A lone lysine, set in a β-strand among aromatic and aliphatic side chains, marks this site on a KTSC domain-containing protein from a Hyphomicrobiales bacterium. The structures and binding changes described here are computational predictions, not observations.

Target sequence: MISLFLTALPALPGSGAERWYKCLVRASSHTGHYTFRIDAENCRVYWREIDTQMTVLFCRNGIMKALKPSALSNFDIVFFNMNTGQFYDYLSGVYDRGMCKRAERP

Starting binder, an 83-residue minibinder: FEAAYRAASPEGQAMARRMYRSYLIQLEIIDPFFGRDAARSGNRPPLSPQQEEDYQYFRREIRLQFEAALRAHFAEEERKRRQ

This is the structural model for those sequences.
């Protein structure tokens, strides 16, 4: 006998400090585009393009380091400075510099 | 870590070198967040005590996360050698 545990969870309430950001990275070979929902007070980062809440590795005073979801190591990471909008995207031994700007809810 | 590095496979050694390079670059990323690359001029005011504490916190976290990852990497290399 197989029991089905298909229950719809209610939508989780958003924290009051969540803000949307569009971030652009000018890599050596292309421009990367990211959409994040970031709550710097509760240290949460949601990456919209892949529908994933990211693992935050450290978070203090608006400065955050987060792990990309497909990381086979701690080298696939992003850095945020929410006080300045600075953004760094690490992939395969290269950090690409970028900037994040406040955006409307997509 | 020296002995574990020498005992690792060539691929394991290459990975450890990439991990160390990433660690060094992460330290360089943190400096601009606190204006430290501009502060080298000597004409900038020093960091406040709280800013200095936060700066050292991030550098410590980067180091600790690197060391933990490196330790886990070498443990996996040793496990493979025992096979």
């Amino acid at each position: 006998m197989i029991s089905l545990f298909l229950t719809a969870l209610p939508a989780l309430p958003g924290s009051g400090a969540e803000r949307w950001y569009k971030c652009l990275v000018r890599a050596s070979s292309h421009t990367g585009h990211y959409t994040f929902r970031i709550d710097a007070e509760n240290c949460r980062v949601y990456w919209r393009e892949i529908d994933t809440q990211m693992t935050v590795l450290f978070c203090r005073n608006g400065i955050m380091k987060a792990l990309k979801p497909s990381a086979l190591s701690n080298f696939d990471i992003v850095f945020f400075n929410m006080n300045t909008g600075q953004f760094y995207d690490y992939l395969s031994g290269v950090y690409d510099r970028g900037m994040c700007k406040r955006a409307e809810r997509p | 870590f020296e002995a574990a590095y020498r005992a690792a496979s060539p691929e394991g050694q290459a990975m450890a070198r990439r991990m160390y390079r990433s660690y060094l670059i992460q330290l360089e990323i943190i400096d601009p967040f606190f204006g430290r690359d501009a502060a080298r001029s000597g004409n900038r005011p020093p960091l406040s005590p709280q800013q200095e504490e936060d700066y050292q916190y991030f550098r410590r976290e980067i180091r600790l996360q690197f060391e933990a990852a490196l330790r886990a990497h070498f443990a996996e290399e040793e496990r493979k050698r025992r096979q």

The binder's second helix lies across the target's Phe75, Phe79, Tyr88, Tyr90 and Tyr95, while its third helix covers the target's Phe58 and Arg60. The binder's Gln26 and Gln65 both hydrogen-bond to that lysine, Lys65. Each round makes substitutions in the binder and is compared with the baseline, the best design so far.

Round 1. Does R21K/I25F/Y57E gain or lose affinity relative to the baseline?

Prediction: It loses a great deal. The binder's Phe25 rests on the target's Tyr90, whereas Ile25 lay against Tyr95, and Lys21 only grazes Tyr90. Glu57 touches the target's Phe58 but gives up the tyrosine's packing on Arg60. An acid may be a poor replacement for a ring that covers an arginine, though the three effects cannot be separated.

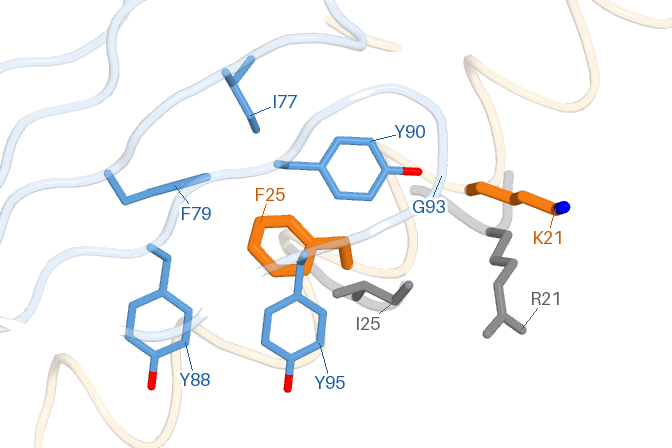
I25F and R21K near the target's Tyr90 and Tyr95, with old side chains gray, new ones orange and target residues blue. Here and below, any dashes link polar atoms that lie close in one sampled model; the text follows the consensus of the predictions, so the two can differ.

Round 2. Could S22L/I29M/P32T weaken the interaction?

Prediction: Yes, it likely does. The binder's Leu22 adds the target's Phe75 to its Tyr90 contact, and Met29 keeps the isoleucine's partners, Phe79, Tyr88 and Tyr95. Thr32 loses the proline's faint touch on Gln86 and Tyr88. These contacts hardly explain the decline, although flexible methionine may cost more to hold still than isoleucine.

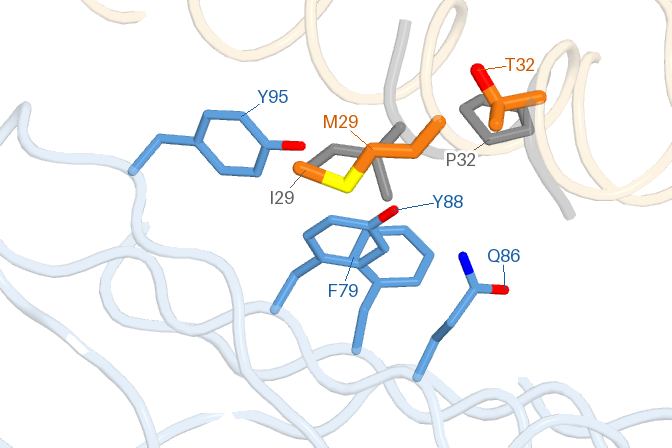
I29M and P32T beside the target's Phe79, Gln86, Tyr88 and Tyr95.

Round 3. Does Q26E/F33M/F58Y leave binding unchanged?

Prediction: No, binding falls sharply, and the variant cannot be placed reliably on the target. In the baseline, the binder's Gln26 bonds to Lys65 and lies on Ile77 and Phe79. Its Phe33 nestles among Ile63, Phe79, Asn81, Gln86 and Tyr88, and its Phe58 meets the target's Phe58, Arg60 and Ile63. With all three altered, none can be singled out.

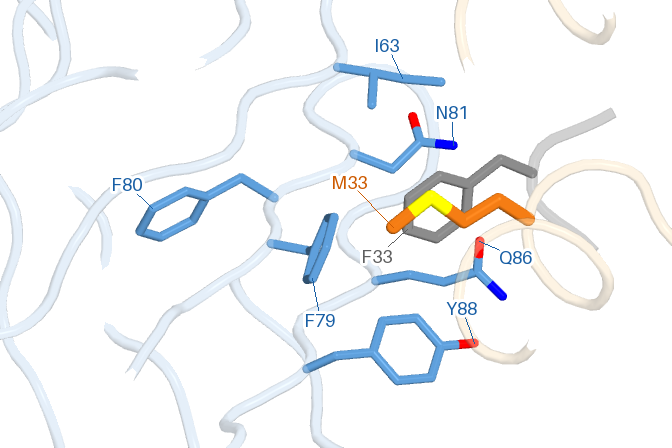
F33M amid the target's Ile63, Phe79, Asn81 and Tyr88.

Round 4. How would you describe the impact of F33L/F58D/Q65V on binding?

Prediction: Strongly negative, most likely, and the binder's placement is uncertain. Leucine shrinks the binder's side chain at 33, and aspartate puts a charge where a ring covered the target's Phe58 and Ile63. Valine's side chain cannot make the hydrogen bonds that the binder's Gln65 forms with Lys65 and the Leu57 backbone. Any of these may contribute.

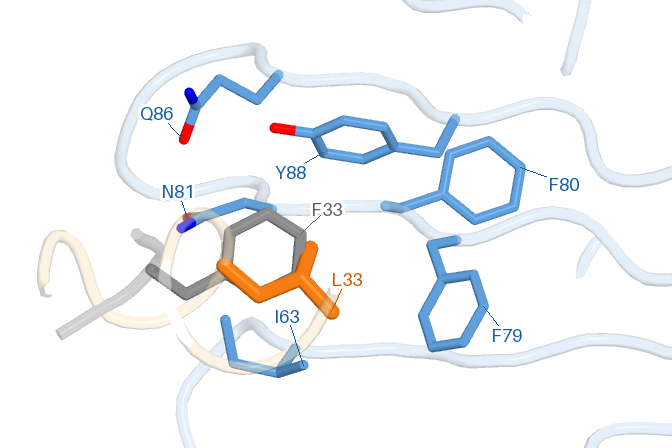
F33L with the target's Ile63, Phe79, Gln86 and Tyr88.

Round 5. Is affinity gained or lost with M15Q/S22A/A72E?

Prediction: It is lost. The binder's Met15 lies on the target's Phe75, and the more polar Gln15 lets go of that ring. Ala22 touches both Phe75 and Tyr90, while position 72 stays off the interface. Losing the methionine's nonpolar cover is a plausible cause, but it is not tested alone.

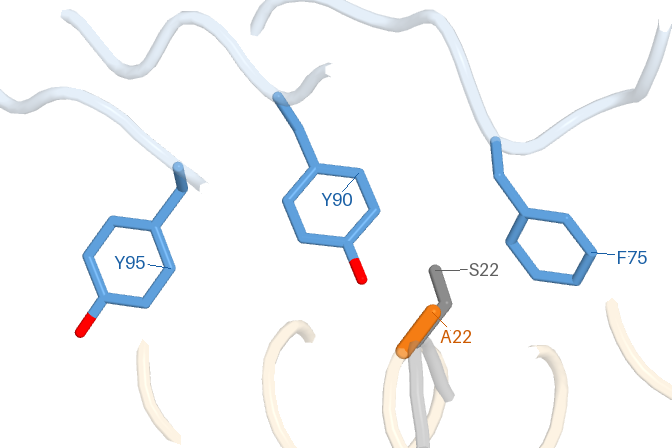
S22A near the target's Phe75, Tyr90 and Tyr95.

Round 6. Could P32K/F58Y/E67L weaken the interaction?

Prediction: Unlikely; it should strengthen it, and this variant becomes the baseline. The binder's Tyr58 keeps the ring's contacts with the target's Phe58, Arg60 and Ile63, and its hydroxyl allows a new hydrogen bond to the Arg60 backbone. Lys32 only brushes Tyr88, and Leu67 makes no lasting contact. The new bond is an appealing but unproven explanation, and it suggests that round 3 suffered from its other substitutions.

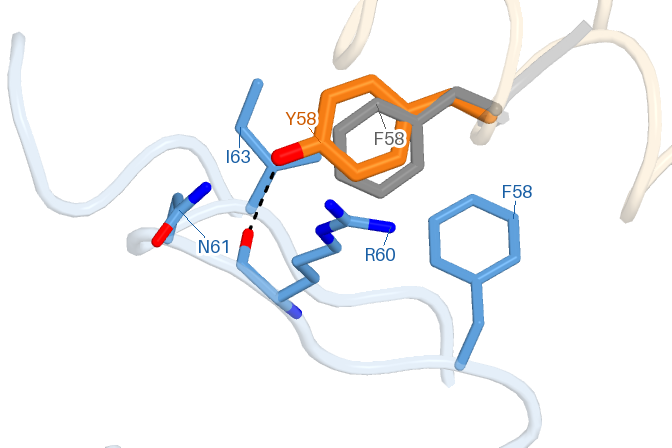
F58Y beside the target's Phe58, Arg60, Asn61 and Ile63.

Round 7. Does F33L on its own leave binding unchanged?

Prediction: No, binding goes down. The binder's Phe33 reaches the target's Ile63, Phe79, Phe80, Asn81, Gln86 and Tyr88, but Leu33 retains only Gln86 and Tyr88. New contacts from the binder's Ile25 to Gly93 and Glu28 to Tyr95 do not make up the difference. In this setting, the smaller side chain seems to leave the pocket underfilled.

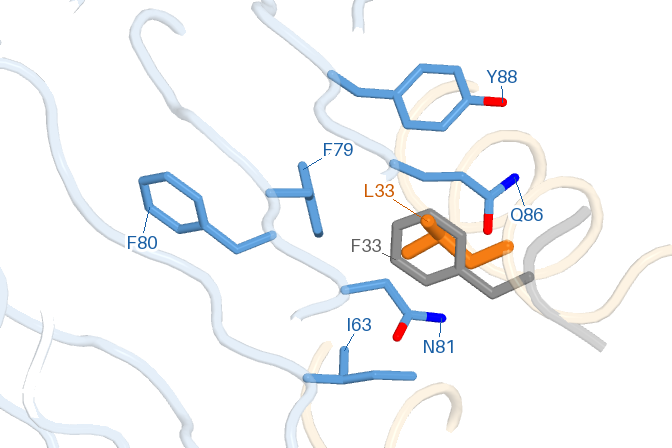
F33L among the target's Ile63, Phe79, Phe80, Asn81, Gln86 and Tyr88.

Round 8. What impact does R21H have on binding?

Prediction: Negligible, most likely, so Arg21 stays. The binder's arginine has no lasting contact, and histidine merely skims the target's Tyr90 and Gly93. The binder's Ile29 also slips off Tyr95. Position 21 appears too peripheral for this exchange to matter.

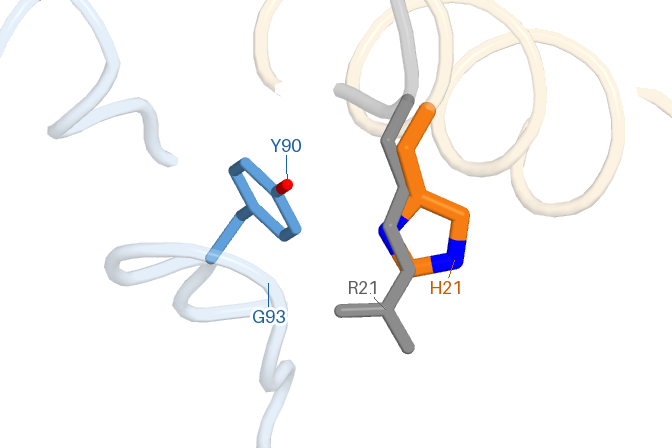
R21H next to the target's Tyr90 and Gly93.

Round 9. Does the F33W/E61D/Q65Y variant lose or gain affinity?

Prediction: It loses heavily, with no trustworthy arrangement of the complex. Tryptophan may crowd the binder's pocket-facing position 33, and aspartate shortens the Glu61 side chain that rests on the target's Phe58. Tyrosine is unlikely to reproduce the binder's Gln65 bonds to Leu57 and Lys65. These remain inferences from the baseline's contacts.

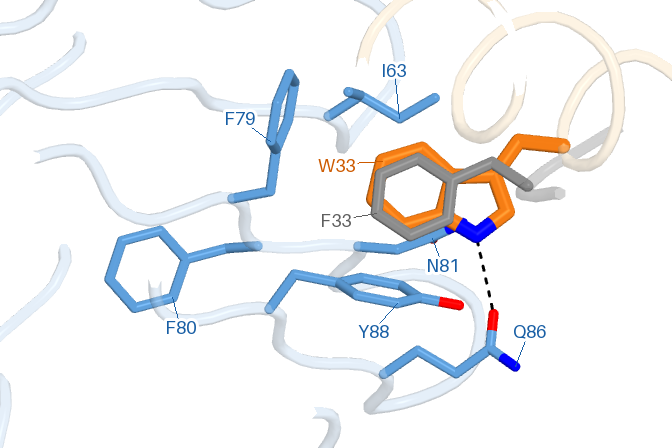
F33W with the target's Ile63, Phe79, Asn81 and Tyr88.

Round 10. Might I29N/F33M/Q65M weaken the interaction?

Prediction: Yes, probably severely, and how the binder would sit is unresolved. Asparagine brings a polar amide to the binder's position among the target's Phe79, Tyr88 and Tyr95. The methionines remove the ring at 33 and the hydrogen-bonding amide at 65. Packing and polar pairing may well suffer together.

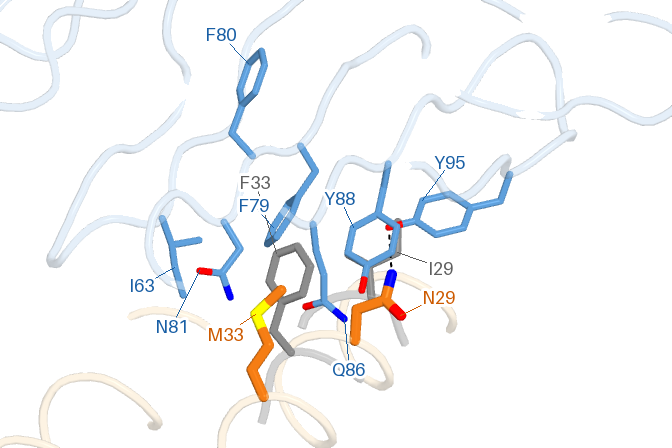
F33M and I29N near the target's Ile63, Phe79, Tyr88 and Tyr95.

Round 11. Does F34M leave binding as it is?

Prediction: No, binding goes up, and Met34 joins the baseline. The binder's Phe34 presses on the target's Ile63, whereas methionine only just reaches it. Elsewhere, the binder's Asp54 gains packing on Arg60, and Tyr57 on the target's Phe58. This substitution earns the credit alone, yet its own contact does not explain the gain. Perhaps a slimmer, flexible side chain lets the third helix settle better.

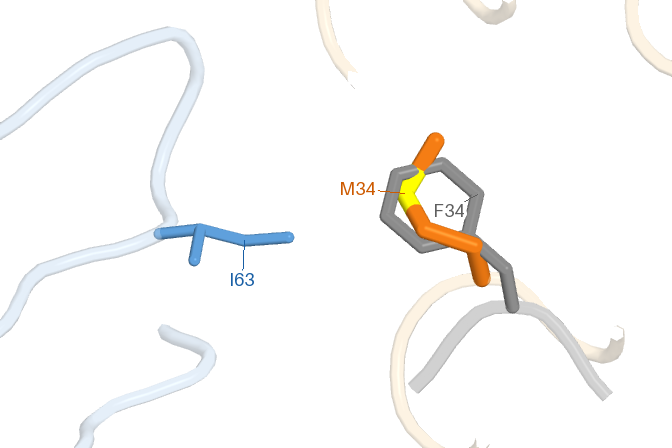
F34M beside the target's Ile63.

Round 12. How would you describe the effect of M19V/I29M/M34I on binding?

Prediction: Very negative, most likely. The binder's Val19 still meets the target's Phe75, and Met29 still meets Phe79, Tyr88 and Tyr95, while Ile34 loses a marginal touch on Ile63. The contacts do not account for so large a drop. The β-branched Val19 and Ile34 may suit the helix less well than methionine, and I29M recurs from round 2, though it is never isolated.

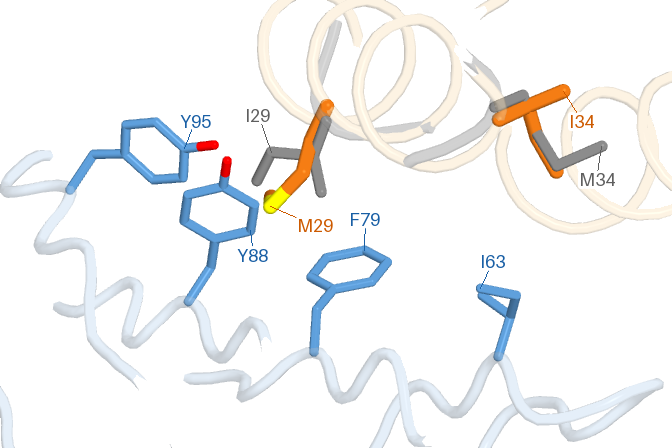
I29M and M34I with the target's Ile63, Phe79, Tyr88 and Tyr95.

Round 13. Would R18Q/D54E/Y57Q gain or lose affinity?

Prediction: It loses affinity. The binder's Glu54 keeps the hydrogen bond to the target's Asn61 but drops the aspartate's salt bridge and packing with Arg60. Gln57 stays on Arg60 but leaves the target's Phe58. In return, the binder's Glu61 pairs with Arg60, and Gln18 trades a faint Phe75 contact for a bond to Tyr90. The shorter acid and the aromatic ring seem to fit this edge better.

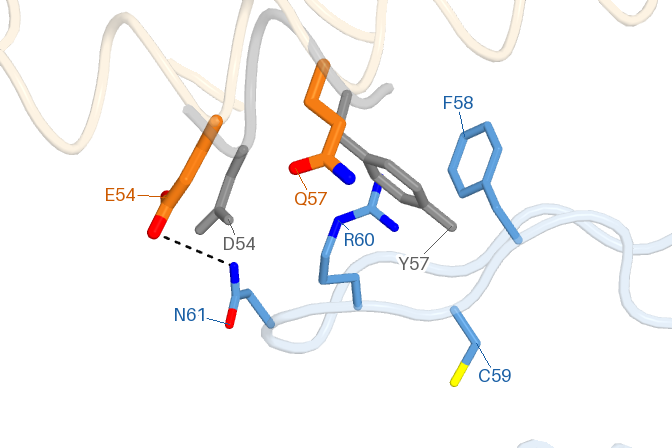
D54E and Y57Q near the target's Phe58, Arg60 and Asn61.

Round 14. Could I29L/I30W/E61Q make the interaction weaker?

Prediction: Yes, likely much weaker, and no dependable binding geometry emerges. The binder's Ile29 and Ile30 both lie against the target's Phe79, so leucine reshapes that contact while tryptophan adds considerable bulk. Gln61 neutralizes a binder side chain resting on the target's Phe58. Crowding at 30 is a reasonable but unconfirmed suspect.

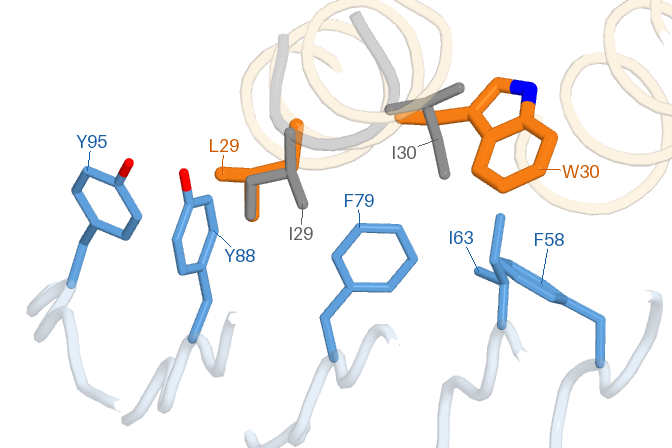
I29L and I30W beside the target's Phe58, Ile63, Phe79, Tyr88 and Tyr95.

Round 15. Is binding unchanged by F1M/F33L/S48T?

Prediction: No, binding goes up, and all three enter the baseline. The binder's Met1 and Thr48 lie in loops without lasting target contacts. Leu33 gives up the phenylalanine's packing on Phe80 and Asn81 but, unlike in round 7, holds Ile63 and Phe79 as well as Gln86 and Tyr88. A backbone hydrogen bond now links it to Asn81.

Along the same helix, the binder's Arg18 bonds to the target's Ser92, Ser22 bonds to Tyr90, and Ile25 gains contact with Tyr90. The neighboring Met34, absent in round 7, may let leucine seat more deeply, but the loop substitutions could also contribute.

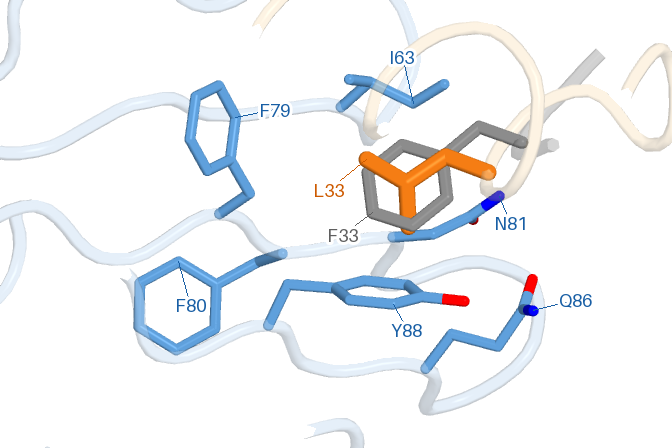
F33L within the target's Ile63, Phe79, Asn81, Gln86 and Tyr88.

Round 16. What is the impact of Q26R/L33E/D54K on binding?

Prediction: Strongly negative, most likely, with the binding mode left in doubt. Arginine puts a positive charge where the binder's Gln26 bonds to the target's Lys65, and lysine does the same where Asp54 pairs with Arg60. Glutamate brings an acid to the largely nonpolar pocket that holds Leu33. Repulsion and the cost of burying a charge are both plausible.

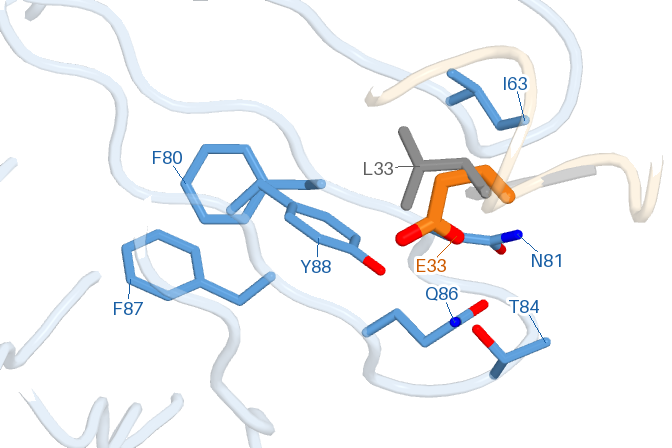
L33E laid onto the baseline's pose, near the target's Ile63, Phe80, Asn81, Gln86 and Tyr88.

Round 17. Does I62L lose or gain affinity?

Prediction: Neither, so Ile62 stays. The binder's leucine keeps the contact with the target's Phe58 and also reaches Lys65, to no clear benefit. Either nonpolar isomer appears to serve here.

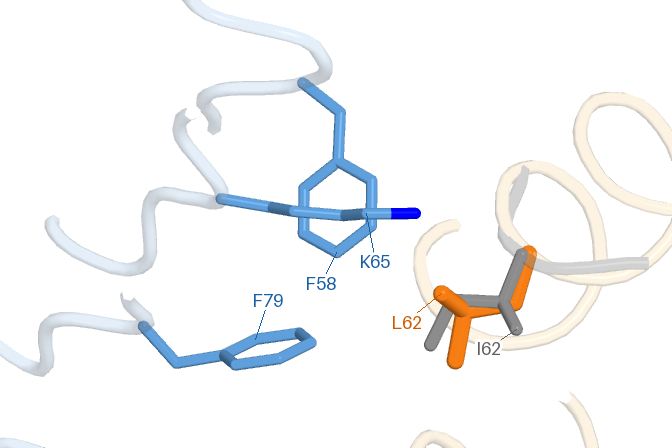
I62L beside the target's Phe58, Lys65 and Phe79.

The best design is the round 15 variant, which carries F1M/P32K/F33L/F34M/S48T/F58Y/E67L. It is predicted to bind far better than the starting binder, and its interface is modelled with confidence.

Final binder: MEAAYRAASPEGQAMARRMYRSYLIQLEIIDKLMGRDAARSGNRPPLTPQQEEDYQYYRREIRLQFLAALRAHFAEEERKRRQ

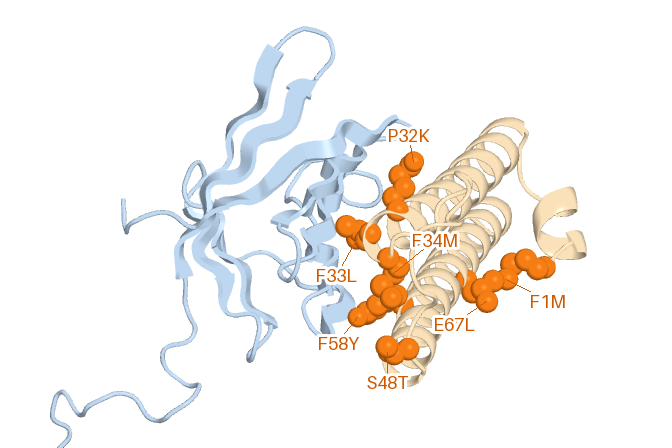
The final complex, with the target pale blue, the binder pale orange and side chains that differ from the start as orange spheres.

The predictions favor a binder that covers the target's aromatic surface with moderately sized nonpolar side chains. On the second helix, these are Met15 and Met19 against the target's Phe75, and isoleucines at 25, 29 and 30 across Phe79, Tyr88, Tyr90 and Tyr95. Position 33 takes phenylalanine or leucine depending on its surroundings, and methionine is favored over phenylalanine at 34. On the third helix, the preferred design uses Tyr57 and Tyr58 to cover the target's Phe58 and Arg60, with isoleucine or leucine at 62.

The predictions also favor keeping the polar partners: the binder's Gln26 and Gln65 for the target's Lys65, Asp54 for Arg60 and Asn61, and Ser22 for Tyr90. They argue against tryptophan at 30 or 33, polar or charged replacements in the nonpolar patches, and positive charges facing Lys65 or Arg60. Those warnings come from combined substitutions, so they are less certain for any single position.